The target is the bacterial ribonuclease VapC: MKILLDTSVLIAAMVEAHPSHARALTWLKRARQDDVSAYIAAHTLAELYAVLTRLPVQPRISSTTALQLIQENVVSTFEIIASDGDEYKTLLVHLAQQGITGGATYDALIAHTAYRIQVDHLITFNERDFKAVYPDISDQILVP

The starting minibinder has 63 residues: RWIENGPPKLLSKEEAIAFLKKFLEENKDDSGAKTLSQYAEAVLKEVEESDDFSFFDIRLQVV

In silico complex, binder last:
């Protein structure tokens, strides 16, 4: 089974205080199973670090703690899918044709990555956002 | 399995609501803050609806 997790699920899985923690954690554990091929977009690594270091918690999560979480939960288990320059050029044409702007650009990048590698599931809490920018992925979206 | 993120700063319910609402306002126009705002909104709802409240007592999961 091929799955791709987005930032929303990975943050929820890593932070006990997140109200959706238990549901997201199930999928982080599932990603370690031998019958699962787990993926993230390379962009998601940078986004995870940015989000973890800025979560509205006291005390704030340090840079070294954020790195440890990403290394131990994500880099150790997930295959990282990079997008090359030609894929970005193709994506920009799609974005412009569909009128996709602002932060939705990154949702389209994630959905396009999931579509290109032919995942069985895109695991996210942001179903509406992904359906809006990339309707062709809609049948693969799984909300924890 | 858990990493402690240090001793939590204890806030009253009203202080926690204000902290989260301020965070949401400061980030409302930041497209890079969507996941942060979703977290803050979800926790704010829980704080407003709950009598039990240790939302700043964060433990960090390692699987």
């Amino acid at each position: 089974m091929k799955i791709l997790l987005d930032t929303s699920v990975l943050i929820a899985a890593m932070v006990e205080a997140h109200p959706s923690h238990a549901r997201a954690l199930t999928w982080l554990k599932r990603a370690r199973q031998d019958d699962v091929s787990a993926y993230i977009a390379a962009h998601t690594l940078a986004e995870l670090y940015a989000v973890l270091t800025r979560l509205p918690v006291q005390p704030r999560i340090s840079s070294t703690t954020a790195l440890q979480l990403i290394q131990e939960n994500v880099v150790s288990t997930f295959e990282i899918i990079a997008s090359d320059g030609d894929e970005y050029k193709t994506l920009l044409v799609h974005l412009a044709q569909q009128g996709i702007t602002g932060g939705a650009t990154y949702d389209a990048l994630i959905a396009h990555t999931a579509y290109r590698i032919q995942v069985d599931h895109l695991i996210t809490f942001n179903e509406r956002d992904f359906k809006a920018v990339y309707p062709d992925i809609s049948d693969q979206i799984l909300v924890p | 399995r858990w990493i402690e993120n240090g001793p939590p700063k204890l806030l009253s319910k009203e202080e926690a609501i204000a902290f989260l609402k301020k965070f949401l306002e400061e980030n409302k126009d930041d497209s890079g803050a969507k996941t942060l705002s979703q977290y803050a909104e979800a926790v704010l709802k829980e704080v407003e609806e709950s009598d039990d409240f240790s939302f700043f007592d964060i433990r960090l999961q390692v699987v």

On the target, the site includes a loop from Val15 to Pro19 and another from Leu55 to Ile61. Surrounding helices offer nonpolar residues such as Leu25, Leu28 and Val51, along with the acidic Asp107 and Asp129.

All structures here, and all verdicts on whether binding rises, falls or holds, are computed rather than measured. Each design mutates the best binder so far, the parent sequence.

What would you expect from glutamate 46 to valine, phenylalanine 56 to serine, isoleucine 58 to valine and arginine 59 to lysine? Expect roughly unchanged binding. Lys59 loses the salt bridge to target Glu16 but keeps the backbone hydrogen bond, and Val58 still rests on target Val57. Positions 46 and 56 loosen their contacts, apparently at little net cost. The parent sequence stays.

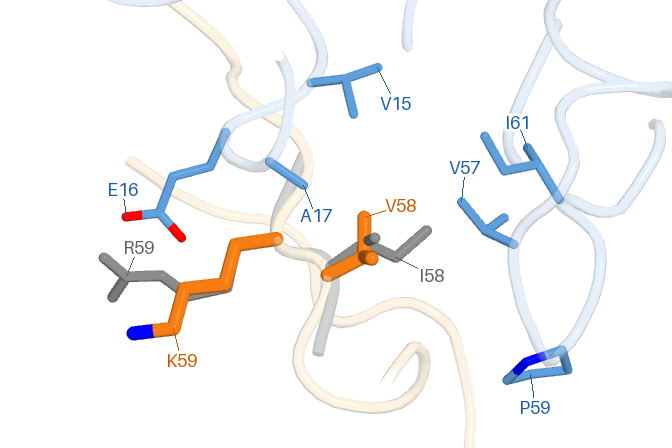
Arginine 59 to lysine and isoleucine 58 to valine, with old side chains gray, new ones orange, and target residues including Glu16 and Val57 blue. The close-ups each come from a single predicted structure, whose polar contacts are dashed; the description keeps to bonds found in a majority of the models.

Is a design with asparagine 5 to aspartate, leucine 20 to tyrosine, arginine 59 to phenylalanine and leucine 60 to isoleucine a stronger or weaker binder? Weaker, by prediction. In the parent sequence, Asn5 hydrogen-bonds to the target's Pro59 backbone, Arg59 pairs with its Glu16, and the leucines cover nonpolar surface. The mutant cannot be placed reliably, so we cannot tell which change matters.

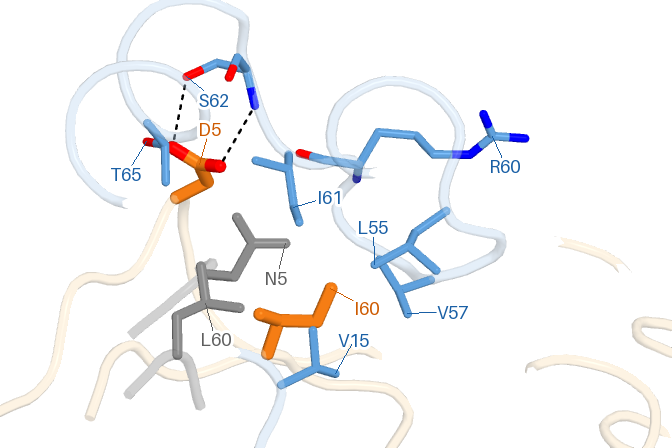
Asparagine 5 to aspartate and leucine 60 to isoleucine, near target Val15 and Ile61.

Would you tell me whether proline 8 to methionine, phenylalanine 23 to leucine and alanine 42 to isoleucine should keep, gain or lose binding? They are predicted to lose binding. Originally, Pro8 grazes the target, Phe23 lies against its Pro56 and Ala42 against its Pro19. No trustworthy complex emerges to show what replaces those contacts.

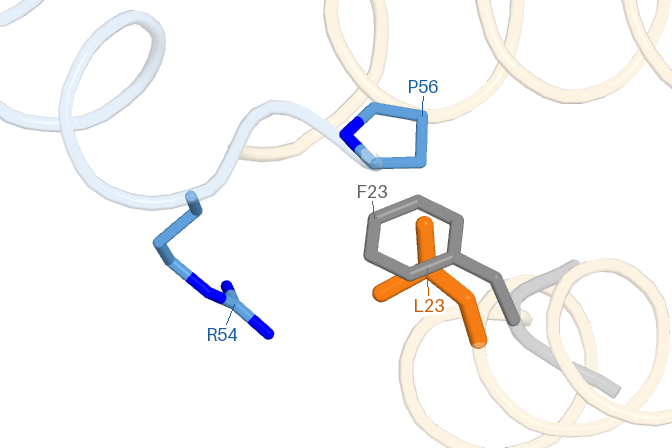
Phenylalanine 23 to leucine, beside target Arg54 and Pro56.

What is your verdict on phenylalanine 23 to leucine alone: a help, a hindrance, or neither? A predicted hindrance. Again the binder's placement is uncertain, but now a single mutation is responsible. Aromatic faces stack well against proline rings, so leucine may be a poorer partner for target Pro56.

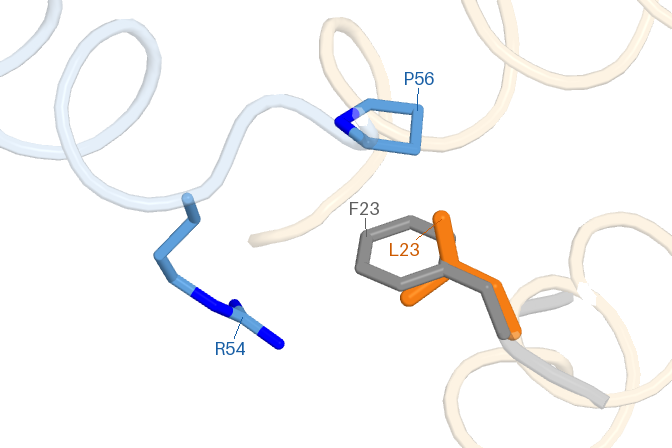
Phenylalanine 23 to leucine, with target Arg54 and Pro56.

How do you rate tryptophan 2 to aspartate, phenylalanine 23 to valine, tyrosine 39 to leucine and phenylalanine 55 to leucine: better, worse or equivalent? A far worse binder, as modelled. The design strips out aromatic rings, including Trp2 against target Glu16, and Phe23 and Tyr39 against target Pro56. Lost packing is a plausible cause, though no dependable structure confirms it.

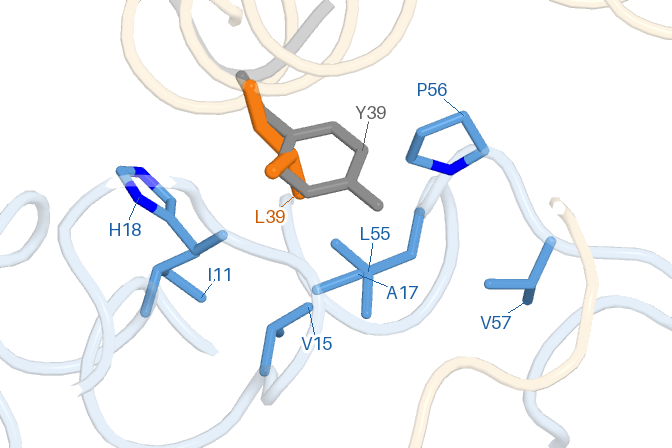
Tyrosine 39 to leucine, among target His18, Leu55, Pro56 and Val57.

What would you expect from leucine 36 to alanine? Expect stronger binding, probably. Leu36, in the binder's second helix, touches target Val51, Arg54 and Leu55; alanine reaches only Leu55, while binder Tyr39 gains contact with target Val15. Perhaps the smaller side chain lets the helix settle more comfortably. This becomes the parent sequence.

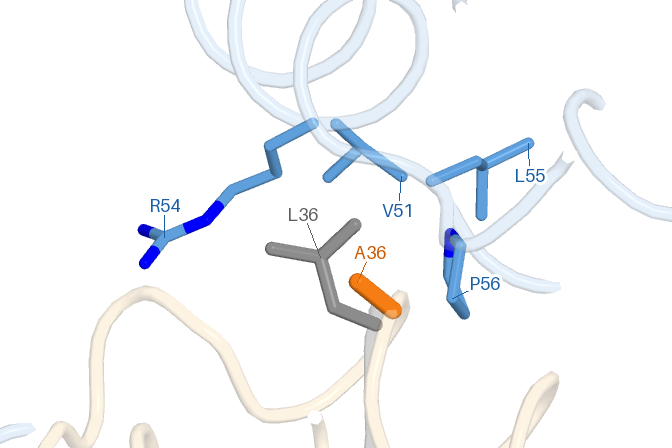
Leucine 36 to alanine, facing target Val51, Arg54 and Leu55.

Do phenylalanine 19 to tyrosine and aspartate 57 to serine make a stronger or weaker binder? Stronger, in the prediction. Tyr19 keeps the ring against target Pro56 and Gln58, and trades packing on target Val57 for hydrogen bonds to its backbone and to Gln58. Binder position 57 has no lasting contact either way, so tyrosine seems the likelier contributor, though it is not tested alone. Both mutations carry forward.

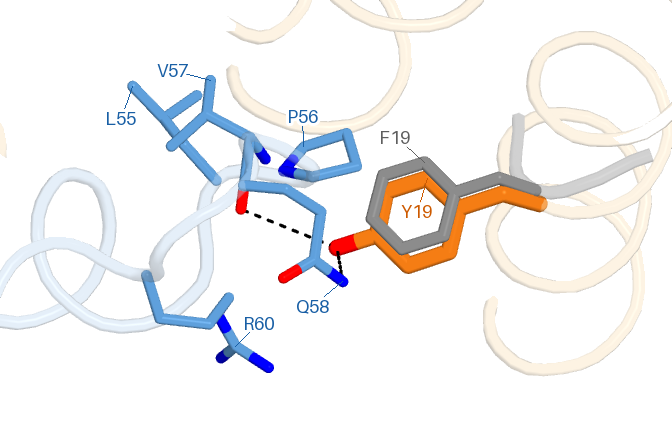
Phenylalanine 19 to tyrosine, beside target Pro56, Val57 and Gln58.

Should alanine 33 to methionine, lysine 34 to arginine, glutamine 61 to tyrosine and valine 63 to glutamine keep, gain or lose binding? They are expected to gain binding. Where alanine merely brushes target Arg54, Met33 covers target Ala50, Val51 and Arg54. Arg34 preserves the salt bridges to target Asp107 and Asp129. Tyr61 leaves target His21 and reaches Leu28 and Lys29, while Gln63 adds side-chain hydrogen bonds to target Arg32 and the Asn73 backbone. Together these may outweigh binder Asp30's lost salt bridge to target Arg54. All four are kept.

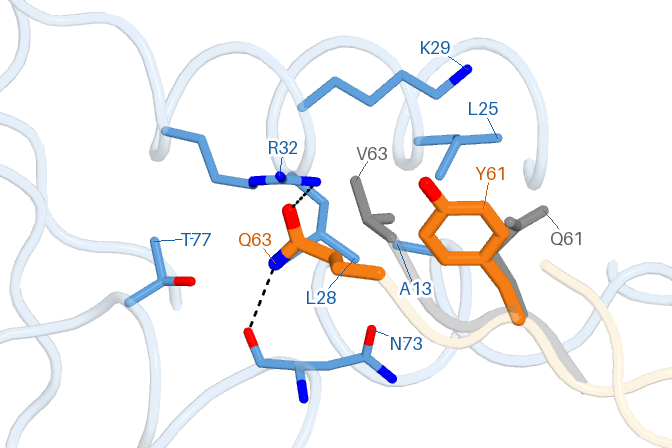
Glutamine 61 to tyrosine and valine 63 to glutamine, near target Leu28, Lys29, Arg32 and Asn73.

Could you judge methionine 33 to tryptophan, alanine 40 to proline, phenylalanine 56 to leucine and leucine 60 to phenylalanine: help, hindrance or neither? A severe hindrance, as computed. Trp33 and Phe60 both reach target Leu55, but Leu56 makes only glancing contact, and binder Thr35 and Ala36 lose packing. Proline lacks the backbone hydrogen a helix needs, so Pro40 may distort the second helix, although the bulkier rings could also displace it.

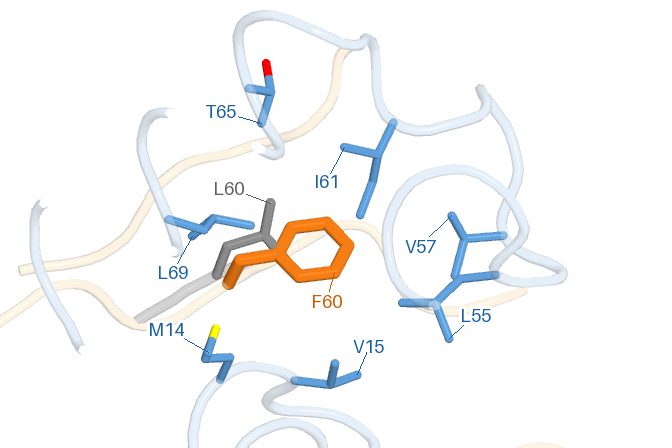
Leucine 60 to phenylalanine, among target Val15, Leu55, Ile61 and Leu69.

Evaluate tyrosine 39 to leucine, alanine 40 to serine, glutamate 46 to arginine and arginine 59 to glutamine: better binder, worse binder or equivalent? Far worse, by prediction. Leu39 retains target His18 and Leu55 but loses Pro56 and Val57, and Gln59 gives up the salt bridge to target Glu16. Arg46's new hydrogen bond to the target's Ala17 backbone apparently cannot compensate.

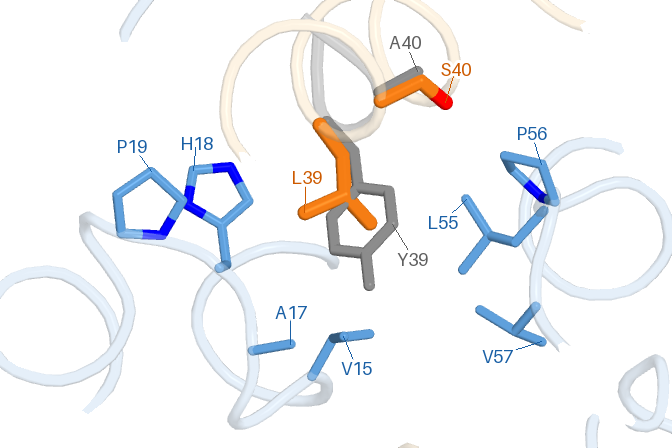
Tyrosine 39 to leucine and alanine 40 to serine, near target His18, Leu55 and Pro56.

What would you expect if we changed alanine 42 to leucine? Expect about the same binding. Either side chain rests on target Pro19, so the extra bulk seems to find nothing more to cover. The parent sequence stands.

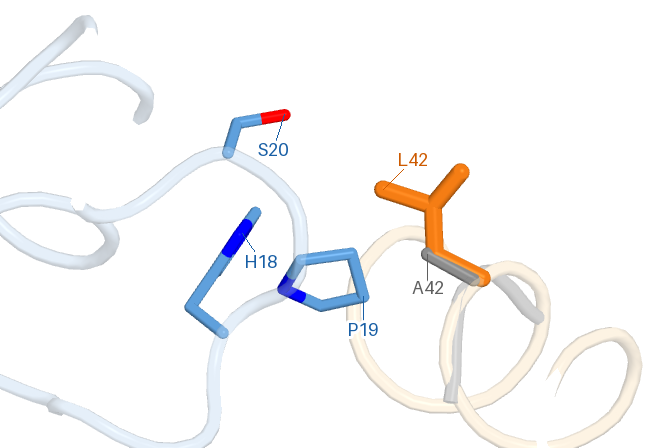
Alanine 42 to leucine, beside target His18, Pro19 and Ser20.

Is the binder stronger or weaker with phenylalanine 23 to histidine, methionine 33 to arginine, isoleucine 58 to phenylalanine and tyrosine 61 to phenylalanine? Much weaker, the prediction says. Without a reliable complex, we can only reason from the parent sequence: histidine brings polarity to the contact with target Pro56, and Arg33 puts positive charge near target Arg54.

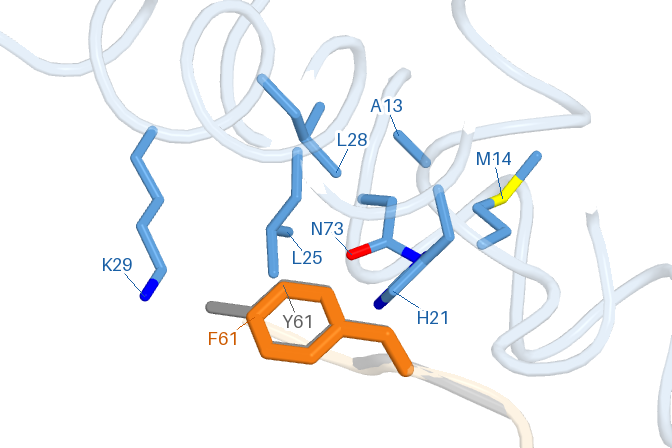
Tyrosine 61 to phenylalanine, near target Met14, Leu25, Leu28 and Lys29.

May I ask whether tryptophan 2 to tyrosine with serine 31 to proline keeps, gains or loses binding? It is expected to keep it. Tyr2 adds a hydrogen bond to target His21 and Pro31 settles against target Gly103, but binder Gln63 loses some contact with target Asn73. These changes may cancel, and the design is set aside.

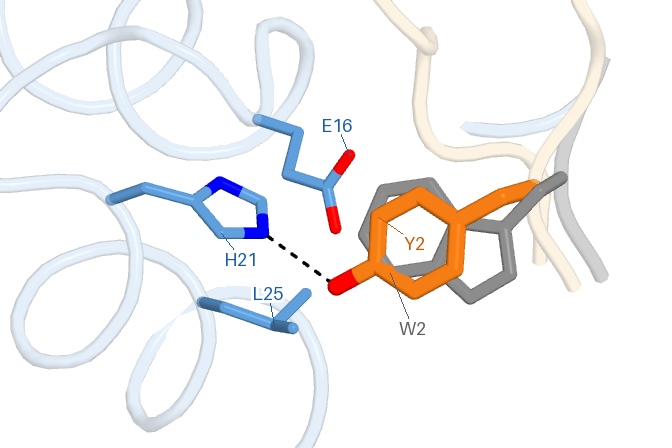
Tryptophan 2 to tyrosine, beside target Glu16, His21 and Leu25.

Are tryptophan 2 to tyrosine, arginine 34 to lysine, glutamate 46 to lysine and phenylalanine 53 to glutamate a help or a hindrance? Neither, really, as modelled. Tyr2 again bonds to target His21, and Lys34 maintains the salt bridges. Lys46 lets go of target Pro19, while binder position 53 has no steady partner before or after. We retain the parent sequence.

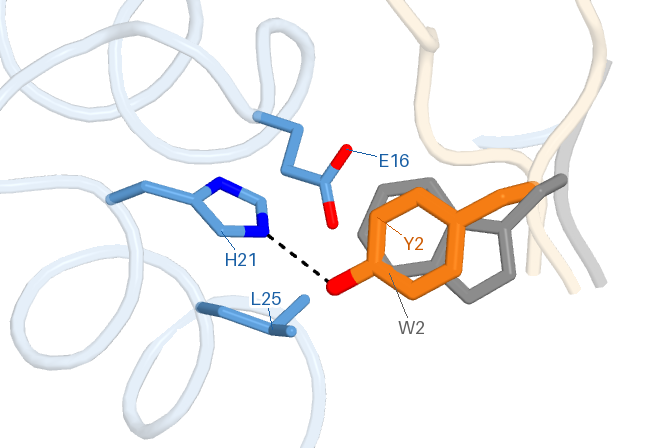
Tryptophan 2 to tyrosine, with target Glu16, His21 and Leu25.

Evaluate tryptophan 2 to tyrosine, phenylalanine 56 to leucine and isoleucine 58 to serine: better, worse or equivalent? A better binder, by prediction. Ser58 exchanges packing on target Val57 for hydrogen bonds to the target backbone at Glu16 and Ala17. Leu56 gains a backbone hydrogen bond with target Gln58, though binder Tyr19 loses its bond to target Val57. Since Tyr2 also bonds to target His21 in two neutral designs, the loop mutations seem the likelier cause. All three enter the parent sequence.

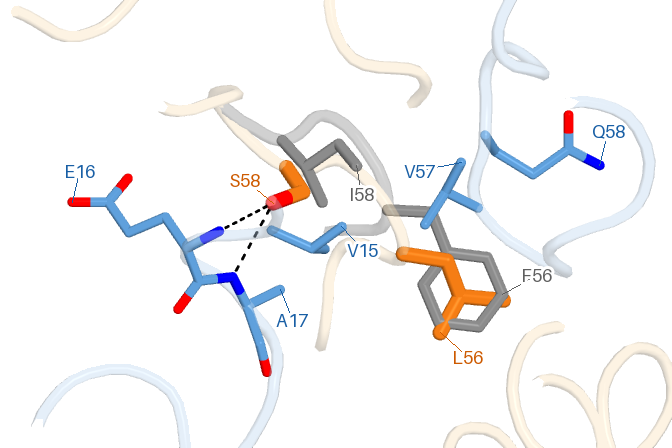
Isoleucine 58 to serine and phenylalanine 56 to leucine, near target Glu16, Ala17, Val57 and Gln58.

What would you expect from methionine 33 to tryptophan, alanine 36 to tyrosine and tyrosine 39 to leucine? Expect far weaker binding. Trp33 loses methionine's hold on target Ala50, Val51 and Arg54, which Tyr36 now contacts instead. Leu39 falls short of target Val15, Pro56 and Val57. Every design with Leu39 has fared far worse, which casts suspicion on it, although it always comes with other mutations.

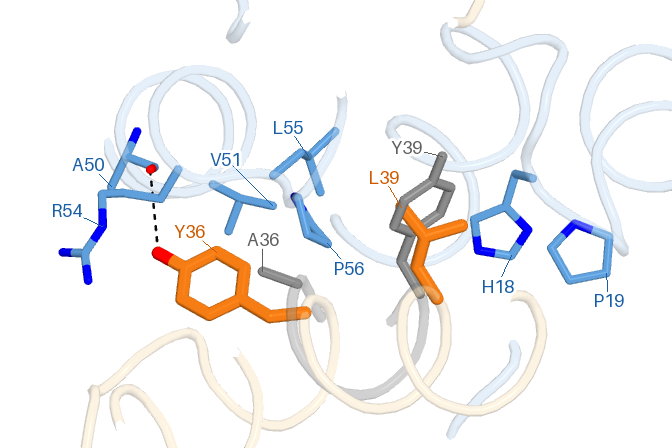
Tyrosine 39 to leucine and alanine 36 to tyrosine, among target His18, Val51, Arg54 and Leu55.

Do arginine 34 to lysine and glutamine 63 to valine give a stronger or weaker binder? Neither: predicted binding is on par, and the parent sequence stays. Lys34 still pairs with target Asp107 and Asp129, and Val63 still touches target Leu28 and Arg32. Both mutations restore starting residues, suggesting that the earlier four-mutation gain owes more to Met33 or Tyr61.

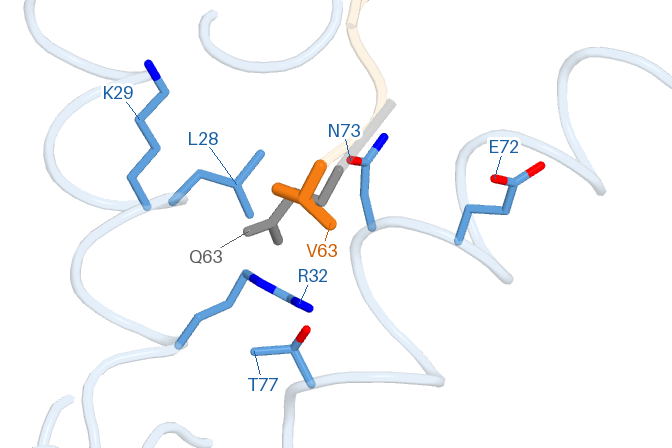
Glutamine 63 to valine, beside target Leu28, Arg32 and Asn73.

Would you say tyrosine 19 to arginine keeps, gains or loses binding? It is predicted to keep it. Packing against target Pro56 and Gln58 gives way to a hydrogen bond with Gln58, while binder Ser57 loses its backbone bond to that residue. The exchange appears even, and tyrosine remains.

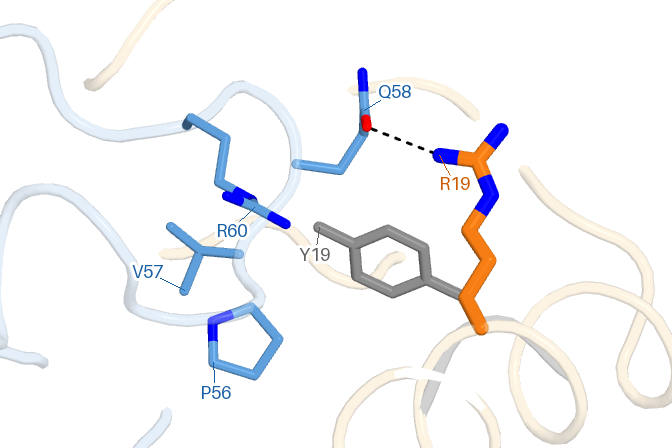
Tyrosine 19 to arginine, near target Pro56, Gln58 and Arg60.

The best design overall carries Tyr2, Tyr19, Met33, Arg34, Ala36, Leu56, Ser57, Ser58, Tyr61 and Gln63. It is predicted to bind far better than the start, with a confidently modelled interface.

Its sequence is: RYIENGPPKLLSKEEAIAYLKKFLEENKDDSGMRTASQYAEAVLKEVEESDDFSFLSSRLYVQ

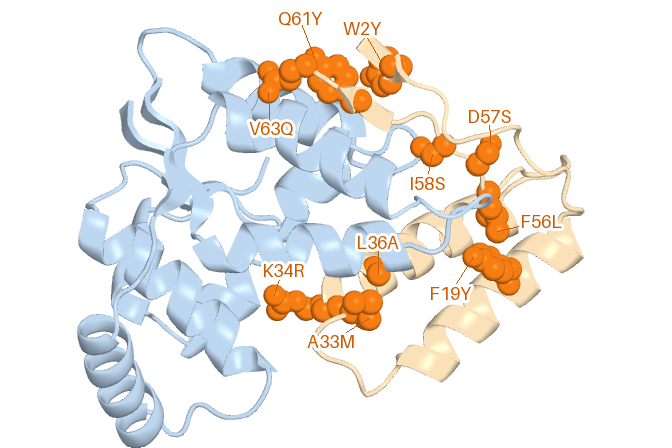
The final complex, with the target pale blue, the binder pale orange, and side chains that differ from the start as orange spheres.

So what does VapC want from a binder? The predictions favor aromatic rings around its Pro56: binder Phe23, where even leucine is worse, and Tyr39, which spans both target loops. Near target Val51 and Leu55, they favor a small alanine at binder position 36 and probably a flexible, nonpolar methionine at 33. At 34, either lysine or arginine complements target Asp107 and Asp129.

Along the binder's tail, the favored design hydrogen-bonds to the target backbone through Leu56, Ser57 and the small, polar Ser58. Its Arg59 meets target Glu16, while Leu60 and Tyr61 cover nonpolar patches. Binder positions 2, 19, 42, 46 and 63 appear more forgiving.

The predictions argue against replacing the rings at binder positions 23 and 39 with aliphatic side chains, and against bulk at 36. More tentatively, since these appear only in combination, they also discourage tryptophan or arginine at 33 and proline at 40 within the second helix.